# Editing a nanobody against Cas2

The target is the CRISPR-associated endoribonuclease Cas2 from Cytophagales.

Target sequence: MPYFIAVYDVNQKRVGKMLKLFRRYLTWIQNSVFEGELTEAQYQRLRHEANMLMEEGDGVVIYRMREERYHERHVLGVDKGKPQRFL

Starting nanobody, numbered sequentially rather than by an antibody scheme: QVQLVESGGGLVQAGGSLRLSCAASGSTDIFYFMGWYRQAPGKQREVVATSDEDGITFYADSVKGRFTISRDNDKNTVDLQMNNLKPEDTADYYCRATIRLSILYLRIYWGQGTQVTVSS

Backbone model:
């Protein structure tokens, strides 16, 4: 299943709506950065819904990786994207 | 400059069909998204249907099965075939297109609109 990393930079007045959109599909990491697995149908719906919300000056970049195992995540500091920590 | 021109609107009886067309001029770039939005009097503009550059489509639930979006990348056109029209489909219909100018920057274009009126 493909793995995605999404980053957006949108106007203050649209930040709330964009956050709500991406949280329905991906895991919030920090700031405007999200990641996770999506089916093709979910990915296309996210792309179309993001495009519908965007205005001039907004930016959305979505990196698509063939499979999850082709990305590495290294966390320094506090992991804000996880609701629980197991140590 | 890029201009989007809609055509095909008009008055039609409920159950009838219309085909809207939107032609983009002034650009040689392939549009990332082209789509149709509508605004009924006193309501917010809403999406009807969109198509990406590869022909992947999205439809509002209220029009699924009745409307079909199609685009021709060679002619830079996007059409909306509207079948089994209902009075609630009455609205101004707008073409919207996006071009990616860079990896982080978009340009968005809107047409001036074409009126669709569905009488009972």
């Amino acid at each position: 299943m493909p793995y995605f990393i999404a980053v957006y930079d949108v106007n203050q007045k649209r930040v709330g709506k964009m956050l709500k959109l991406f949280r329905r599909y991906l895991t919030w990491i920090q700031n405007s950065v999200f990641e996770g697995e999506l089916t093709e149908a979910q990915y296309q719906r996210l792309r179309h819904e993001a495009n519908m919300l965007m205005e001039e000056g907004d930016g959305v970049v979505i990196y698509r990786m063939r499979e999850e195992r082709y990305h590495e995540r290294h966390v320094l500091g506090v992991d804000k994207g996880k609701p629980q920590r197991f140590l | 400059q890029v201009q989007l021109v809609e055509s095909g609107g008009g008055l039609v009886q409920a159950g009838g069909s219309l085909r809207l067309s939107c032609a983009a001029s002034g650009s040689t770039d392939i549009f990332y998204f082209m789509g149709w939005y509508r605004q009924a009097p006193g309501k917010q503009r809403e999406v009807v249907a969109t198509s990406d550059e590869d022909g992947i489509t999205f439809y509002a639930d209220s029009v699924k099965g009745r409307f079909t979006i199609s685009r021709d990348n060679d002619k830079n056109t996007v059409d909306l075939q509207m079948n089994n029209l209902k009075p609630e489909d009455t609205a101004d219909y707008y073409c919207r297109a996006t071009i990616r100018l860079s990896i982080l920057y978009l340009r968005i274009y809107w047409g001036q609109g074409t009126q669709v009126t569905v009488s009972s």

All structures and binding effects here are predictions, and experiments might show otherwise.

## Design 1

The edits p.Phe33Val+p.Thr50Ser shrink side chains in the binder's CDR1 and CDR2 loops. Their original contacts are unknown because the starting nanobody cannot be placed reliably on the target.

Judged against the start, the variant's predicted hold is neither firmer nor looser. Its placement is also uncertain, and the start remains the running best.

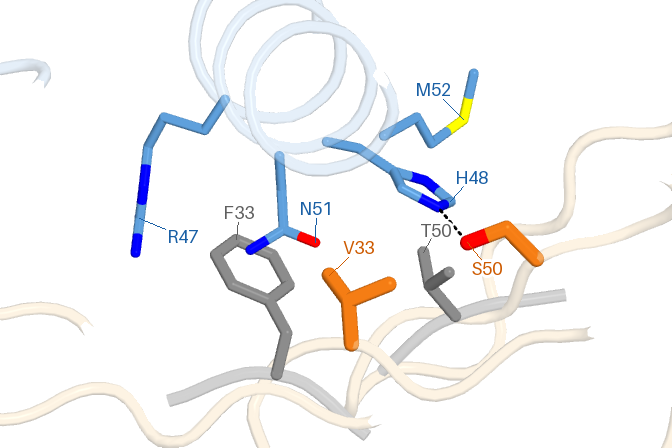
Edits p.Phe33Val+p.Thr50Ser, with old side chains gray, new ones orange, and target Arg47, His48, Asn51 and Met52 blue. These views use one predicted model apiece and draw its polar contacts as dashes; the text goes by what most predictions agree on, which may be fewer bonds.

## Design 2

The pair p.Phe58Tyr+p.Leu106Ser adds a hydroxyl in CDR2 and makes a CDR3 side chain small and polar. Neither old residue has dependable contacts.

Predicted binding is improved, and both edits enter the running best. A defined pose emerges: binder Tyr58 rests on target His48 and Met52, while binder Ser106 forms backbone-to-backbone hydrogen bonds with target Gly57 and Asp58. Serine may let the backbones approach, though either edit could be responsible.

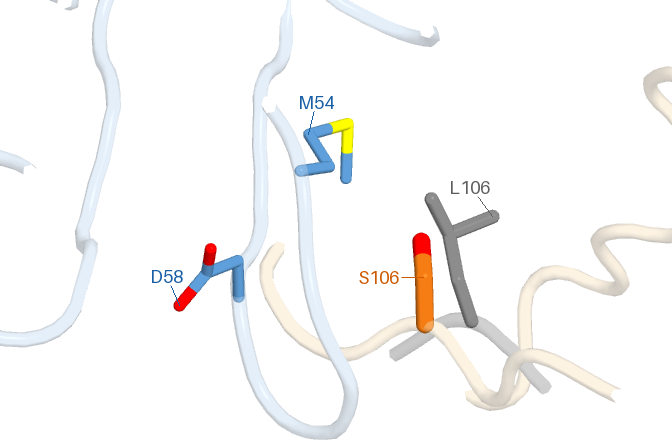
Edit p.Leu106Ser beside target Met54 and Asp58.

## Design 3

Next comes p.Phe33Met+p.Asp52Gly. Binder Phe33 lies against Arg47, His48 and Asn51 on a target helix, and Asp52 in CDR2 forms a salt bridge with that arginine.

With these edits in place, predicted binding is far weaker than for the running best, so both are dropped. The pose becomes uncertain, plausibly because the helix loses an aromatic partner and a complementary charge together.

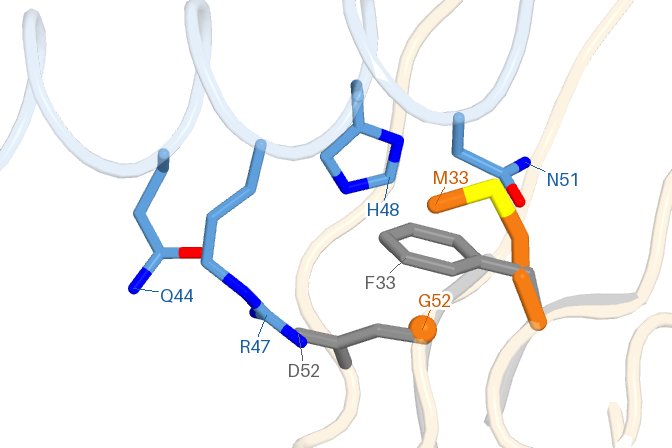
The p.Phe33Met+p.Asp52Gly variant laid onto the earlier pose, with target Gln44, Arg47, His48 and Asn51.

## Design 4

The edits p.Ile56Glu+p.Ile108Lys introduce two charges. Ile56 in CDR2 touches target Gln44, and Ile108 in CDR3 touches target Met54 and Glu55. Their backbones hydrogen-bond to target His48 and Glu56, respectively.

The computed outcome is a large loss of binding, and neither edit is kept. No reliable pose remains. One or both sites probably need nonpolar packing, since burying a charge means stripping away its water.

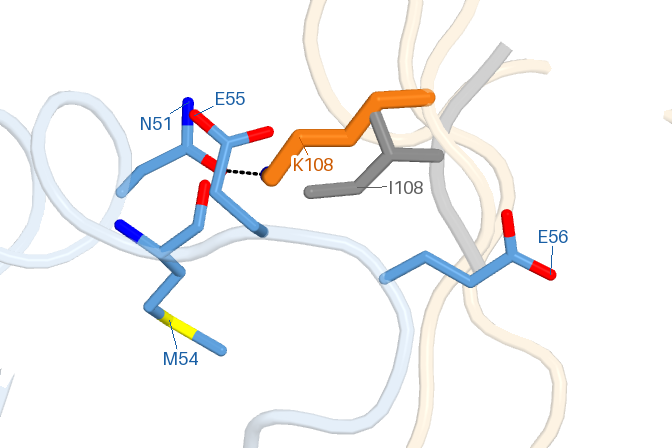
Edit p.Ile108Lys near target Asn51, Met54, Glu55 and Glu56.

## Design 5

Two prolines enter with p.Thr57Pro+p.Ile103Pro. Thr57 in CDR2 only grazes target His48, while Ile103 in CDR3 sits against Val61 on a target strand.

In the model, these edits render the binder stickier toward the target, and both join the running best. Pro57 still grazes His48, Pro103 brushes target Gly59, Val60 and Val61, and binder Leu104 gains contact with target Asp9. Proline restricts the backbone, so either edit may hold its loop in a useful shape.

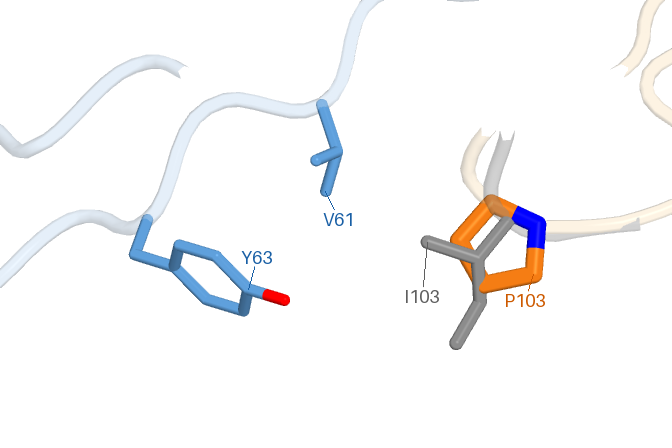
Edit p.Ile103Pro with target Val61 and Tyr63.

## Design 6

Both edits in p.Tyr105Arg+p.Arg107Ser fall in CDR3. Tyr105 lies against target Gly57, and Arg107 meets target Glu56 through packing and a salt bridge.

Judged against the running best, the variant's predicted hold is firmer, and both edits carry forward. Arg105 keeps the Gly57 contact and Ser107 hydrogen-bonds to Glu56, while binder Leu104 loses contact with target Gly59. These contacts do not readily explain the gain, but the salt bridge appears dispensable.

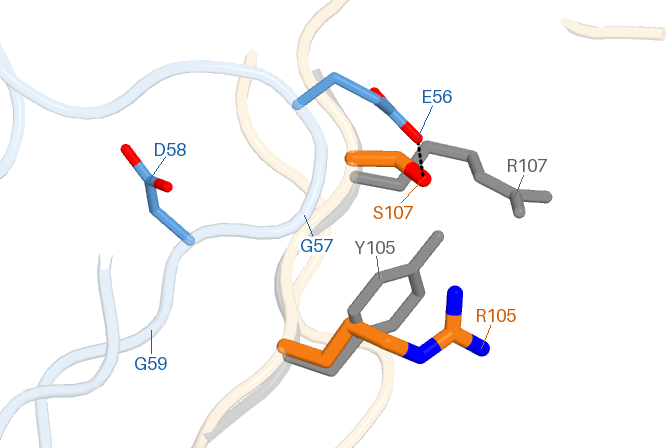
Edits p.Tyr105Arg+p.Arg107Ser along target Glu56, Gly57, Asp58 and Gly59.

## Design 7

The pair p.Arg96Asn+p.Leu104Phe also alters CDR3. Arg96 hydrogen-bonds to the backbone of target Asn51 and Met54. Leu104 nestles against target strand residues Val7, Tyr8, Asp9, Val60 and Val61.

Predicted binding is severely impaired, and the edits are discarded. Asn96 makes no lasting contact, probably lacking arginine's reach. Phe104 gains a backbone hydrogen bond with target Gly59 but loses Tyr8 and Val60, suggesting that the ring fits less well. Either change could dominate.

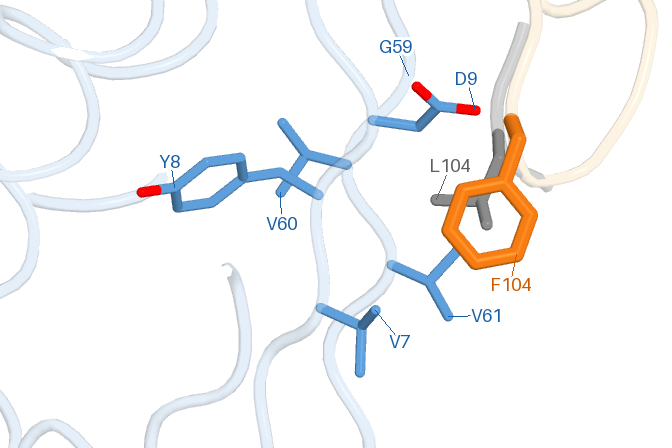
Edit p.Leu104Phe among target Val7, Tyr8, Asp9, Gly59, Val60 and Val61.

## Design 8

The edits p.Thr98Val+p.Leu104Ile roughly conserve size in CDR3. Thr98 hydrogen-bonds to target Asn51, and Leu104 spans the two target strands.

With this pair in place, modelled binding is far weaker, so the running best stands. Val98, lacking a hydroxyl, only skims Asn51, and Ile104 retains just target Val61. Isoleucine branches closer to the backbone than leucine, so altered shape, the missing hydrogen bond or both may explain the loss.

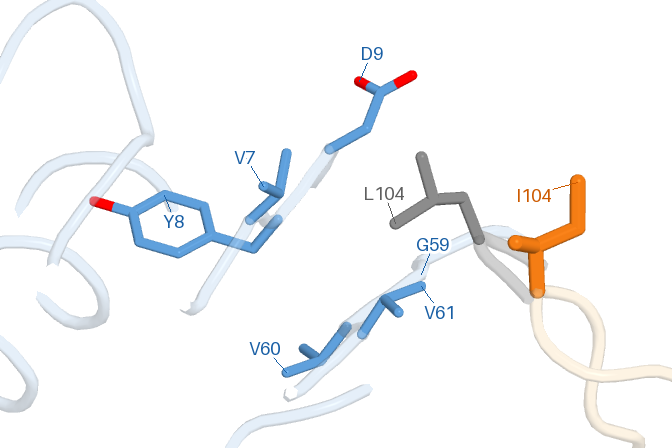
Edit p.Leu104Ile with target Val7, Tyr8, Asp9, Gly59, Val60 and Val61.

## Design 9

Two binder residues lose a methyl group in p.Thr28Ser+p.Thr50Ser. Thr28 in CDR1 has no consistent target contact, while Thr50 hydrogen-bonds to target His48.

The predicted outcome is no real change in binding, and neither edit is adopted. Ser28 stays uninvolved, and Ser50 keeps the His48 bond, presumably because the hydroxyl survives.

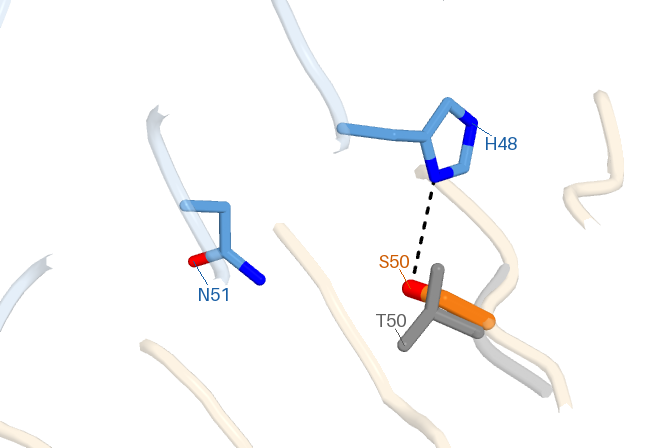
Edit p.Thr50Ser beside target His48 and Asn51.

## Design 10

The pair p.Thr28Ser+p.Ile99Arg repeats the CDR1 edit and adds a charge in CDR3. Neither old residue steadily touches the target.

These edits are predicted to make the binder stickier, and both enter the running best. Neither new residue makes a steady contact, so contacts do not explain the gain. Design 9 hints that Arg99 matters more than Ser28, but neither is tested alone.

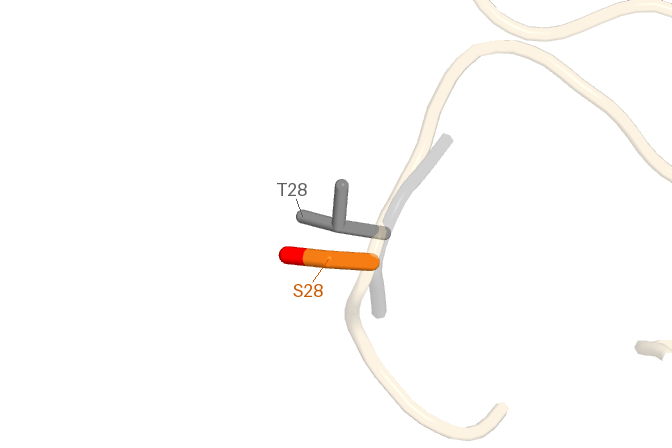
Edit p.Thr28Ser, with no target residue near enough to draw.

## Design 11

Next is p.Tyr58Phe+p.Ser106Thr. Binder Tyr58 rests on target His48 and Met52, and binder Ser106 pairs with the backbone of target Gly57 and Asp58.

Judged against the running best, the computed hold is looser, and the edits are dropped. Those contacts all persist. Thr106 even adds packing against target Met54 and a hydrogen bond to the Asp58 backbone, and binder Leu104 regains target Gly59. More contacts need not mean better predicted binding, and here they leave the loss unexplained.

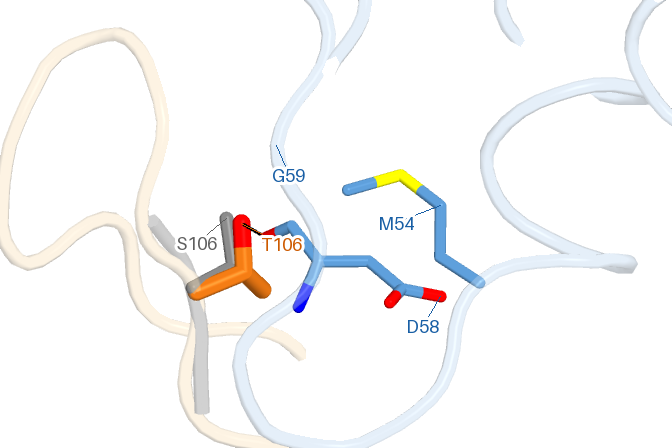
Edit p.Ser106Thr near target Met54, Asp58 and Gly59.

## Design 12

The edits p.Tyr32Asp+p.Asp52Asn change two binder residues that lie against target Arg47. Tyr32 in CDR1 also hydrogen-bonds to it, and Asp52 supplies a salt bridge.

Predicted binding is preserved, and the running best is unchanged. Asp32 has no stable contact, while Asn52 hydrogen-bonds to target Gln44. That bond may compensate, or the old contacts may be worth little because water competes for them.

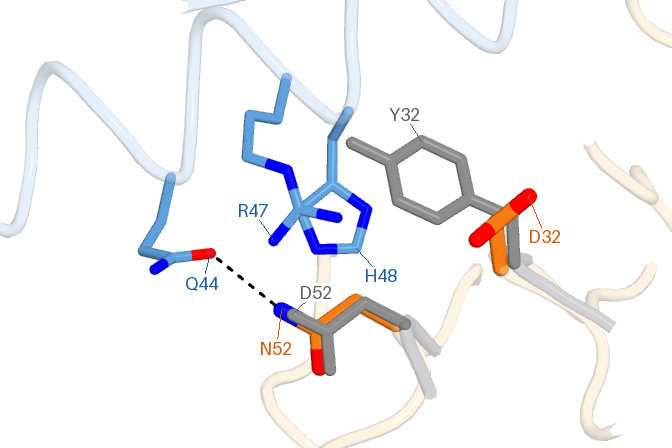
Edits p.Tyr32Asp+p.Asp52Asn around target Gln44, Arg47 and His48.

## Design 13

The pair p.Arg96Tyr+p.Ser106Asp changes two CDR3 residues that bond to the target's backbone, Arg96 at Asn51 and Met54, and Ser106 at Gly57 and Asp58.

With these in place, predicted binding is far weaker, and neither is kept. The binder can no longer be placed reliably. Tyrosine may fail to reproduce arginine's hydrogen bonds, and aspartate may be repelled by target Asp58.

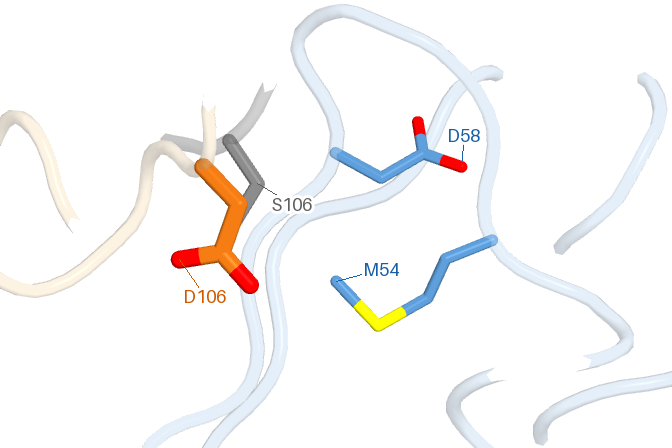
Edit p.Ser106Asp beside target Met54 and Asp58.

## Design 14

In p.Thr98Ile+p.Arg105Gly, one CDR3 side chain grows and another disappears. Thr98 hydrogen-bonds to target Asn51, and Arg105 leans on target Gly57.

The modelled outcome is a large loss of binding, so the running best stands. No trustworthy pose emerges. As in Design 8, position 98 loses its hydroxyl, though glycine may also make the loop too flexible.

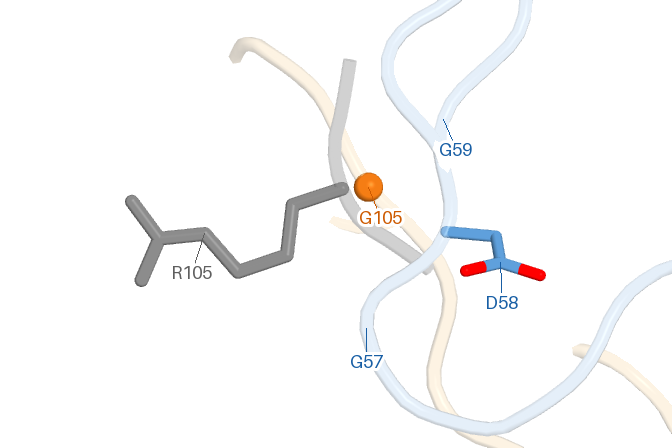
Edit p.Arg105Gly with target Gly57, Asp58 and Gly59.

## Design 15

The edits p.Asp29Ser+p.Thr50Ser give the binder two serines. Asp29 in CDR1 has no regular target partner, and Thr50 hydrogen-bonds to target His48.

In the prediction, the binder is no more or less sticky, and the edits are left behind. Ser29 finds no steady partner and Ser50 retains the bond, again suggesting that the methyl at position 50 matters little.

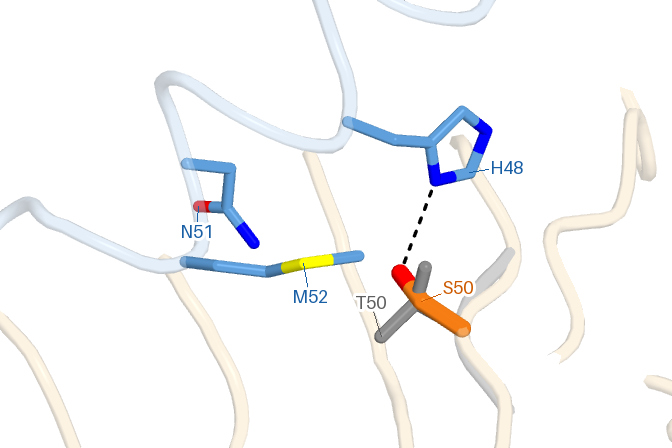
Edit p.Thr50Ser near target His48, Asn51 and Met52.

## Design 16

The pair p.Tyr32Leu+p.Ser106Arg revisits binder Tyr32, which engages target Arg47, and binder Ser106, which pairs with target Gly57 and Asp58.

Judged against the running best, the predicted hold is looser, and both edits are rejected. Leu32 has no steady contact, and Arg106 touches target Met54 but loses the backbone pairing. Binder Asp52 stops packing against Arg47, and binder Leu104 loses target Val7 and Tyr8. The long arginine may displace CDR3, although Leu32 could contribute.

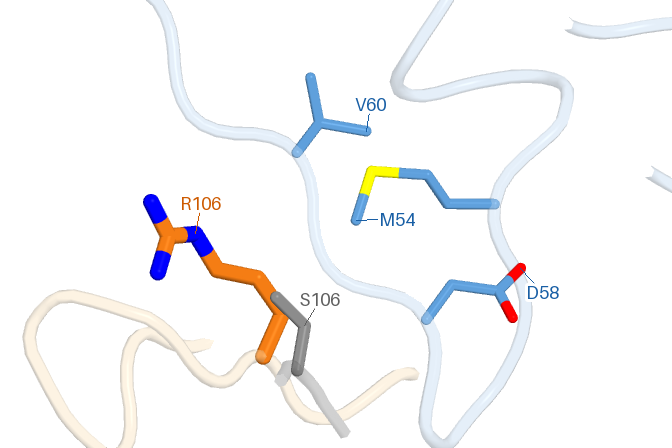
Edit p.Ser106Arg with target Met54, Asp58 and Val60.

## Design 17

The edits are p.Thr50Ile+p.Leu104Ala. Binder Thr50 hydrogen-bonds to target His48, and binder Leu104 bridges the two target strands.

Predicted binding is greatly impaired, and neither edit is kept. Ile50 trades the hydrogen bond for packing against target His48 and Met52, while Ala104 merely brushes target Asp58, Gly59 and Val61. Binder Asp52 also loses its packing against target Arg47. Alanine is probably too short to fill leucine's place, but its effect cannot be separated from that of Ile50.

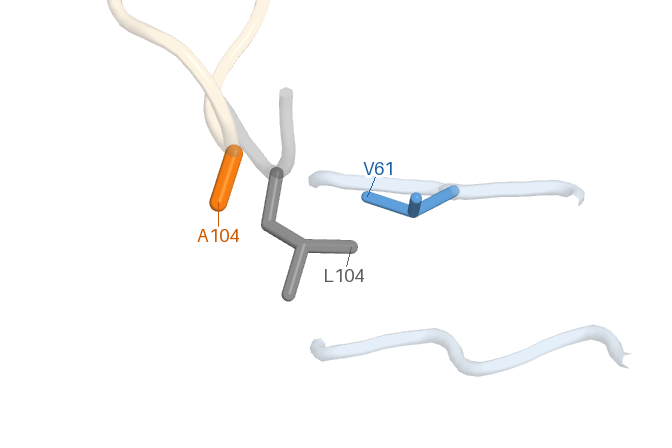
Edit p.Leu104Ala beside target Val61, with the old binder laid onto the new pose.

## The overall best

Design 10 is the overall best, with far better predicted binding than the start and a confidently modelled interface. It carries p.Thr28Ser+p.Thr57Pro+p.Phe58Tyr+p.Ile99Arg+p.Ile103Pro+p.Tyr105Arg+p.Leu106Ser+p.Arg107Ser.

Its sequence: QVQLVESGGGLVQAGGSLRLSCAASGSSDIFYFMGWYRQAPGKQREVVATSDEDGIPYYADSVKGRFTISRDNDKNTVDLQMNNLKPEDTADYYCRATRRLSPLRSSIYWGQGTQVTVSS

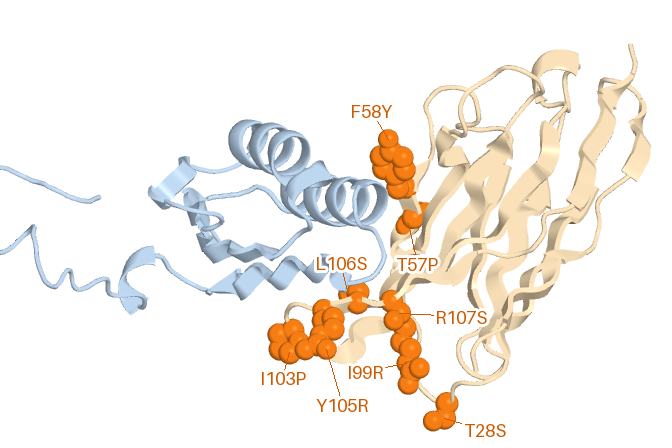
The final complex, with the target pale blue, the binder pale orange and side chains that differ from the start as orange spheres.

## What this target wants from a binder

Along the target helix from Gln44 to Met52, the predictions favor aromatic and nonpolar packing, supplied by binder Phe33, Ile56, Tyr58 and framework Val47. They also favor a long hydrogen-bond donor at binder Arg96 and small hydroxyl side chains at positions 98 and 50, with serine or threonine acceptable at 50. Binder Tyr32, Asp52 and Glu53 engage target Arg47, although the first two appear replaceable.

At the adjoining target loop and strands, the predictions favor leucine at binder position 104, serine at 106 with its backbone paired to target Gly57 and Asp58, and nonpolar Ile108 against target Met54 and Glu55. Binder Arg105 and Ser107 complete this stretch, and prolines at 57 and 103 are favored together.

The predictions disfavor variants that reshape Leu104, enlarge Ser106, replace Arg96, remove the hydroxyl at 50 or 98, put charges at 56 and 108, or strip Phe33's ring and Asp52's charge together. Because every design changes two residues, each single-position preference remains an inference.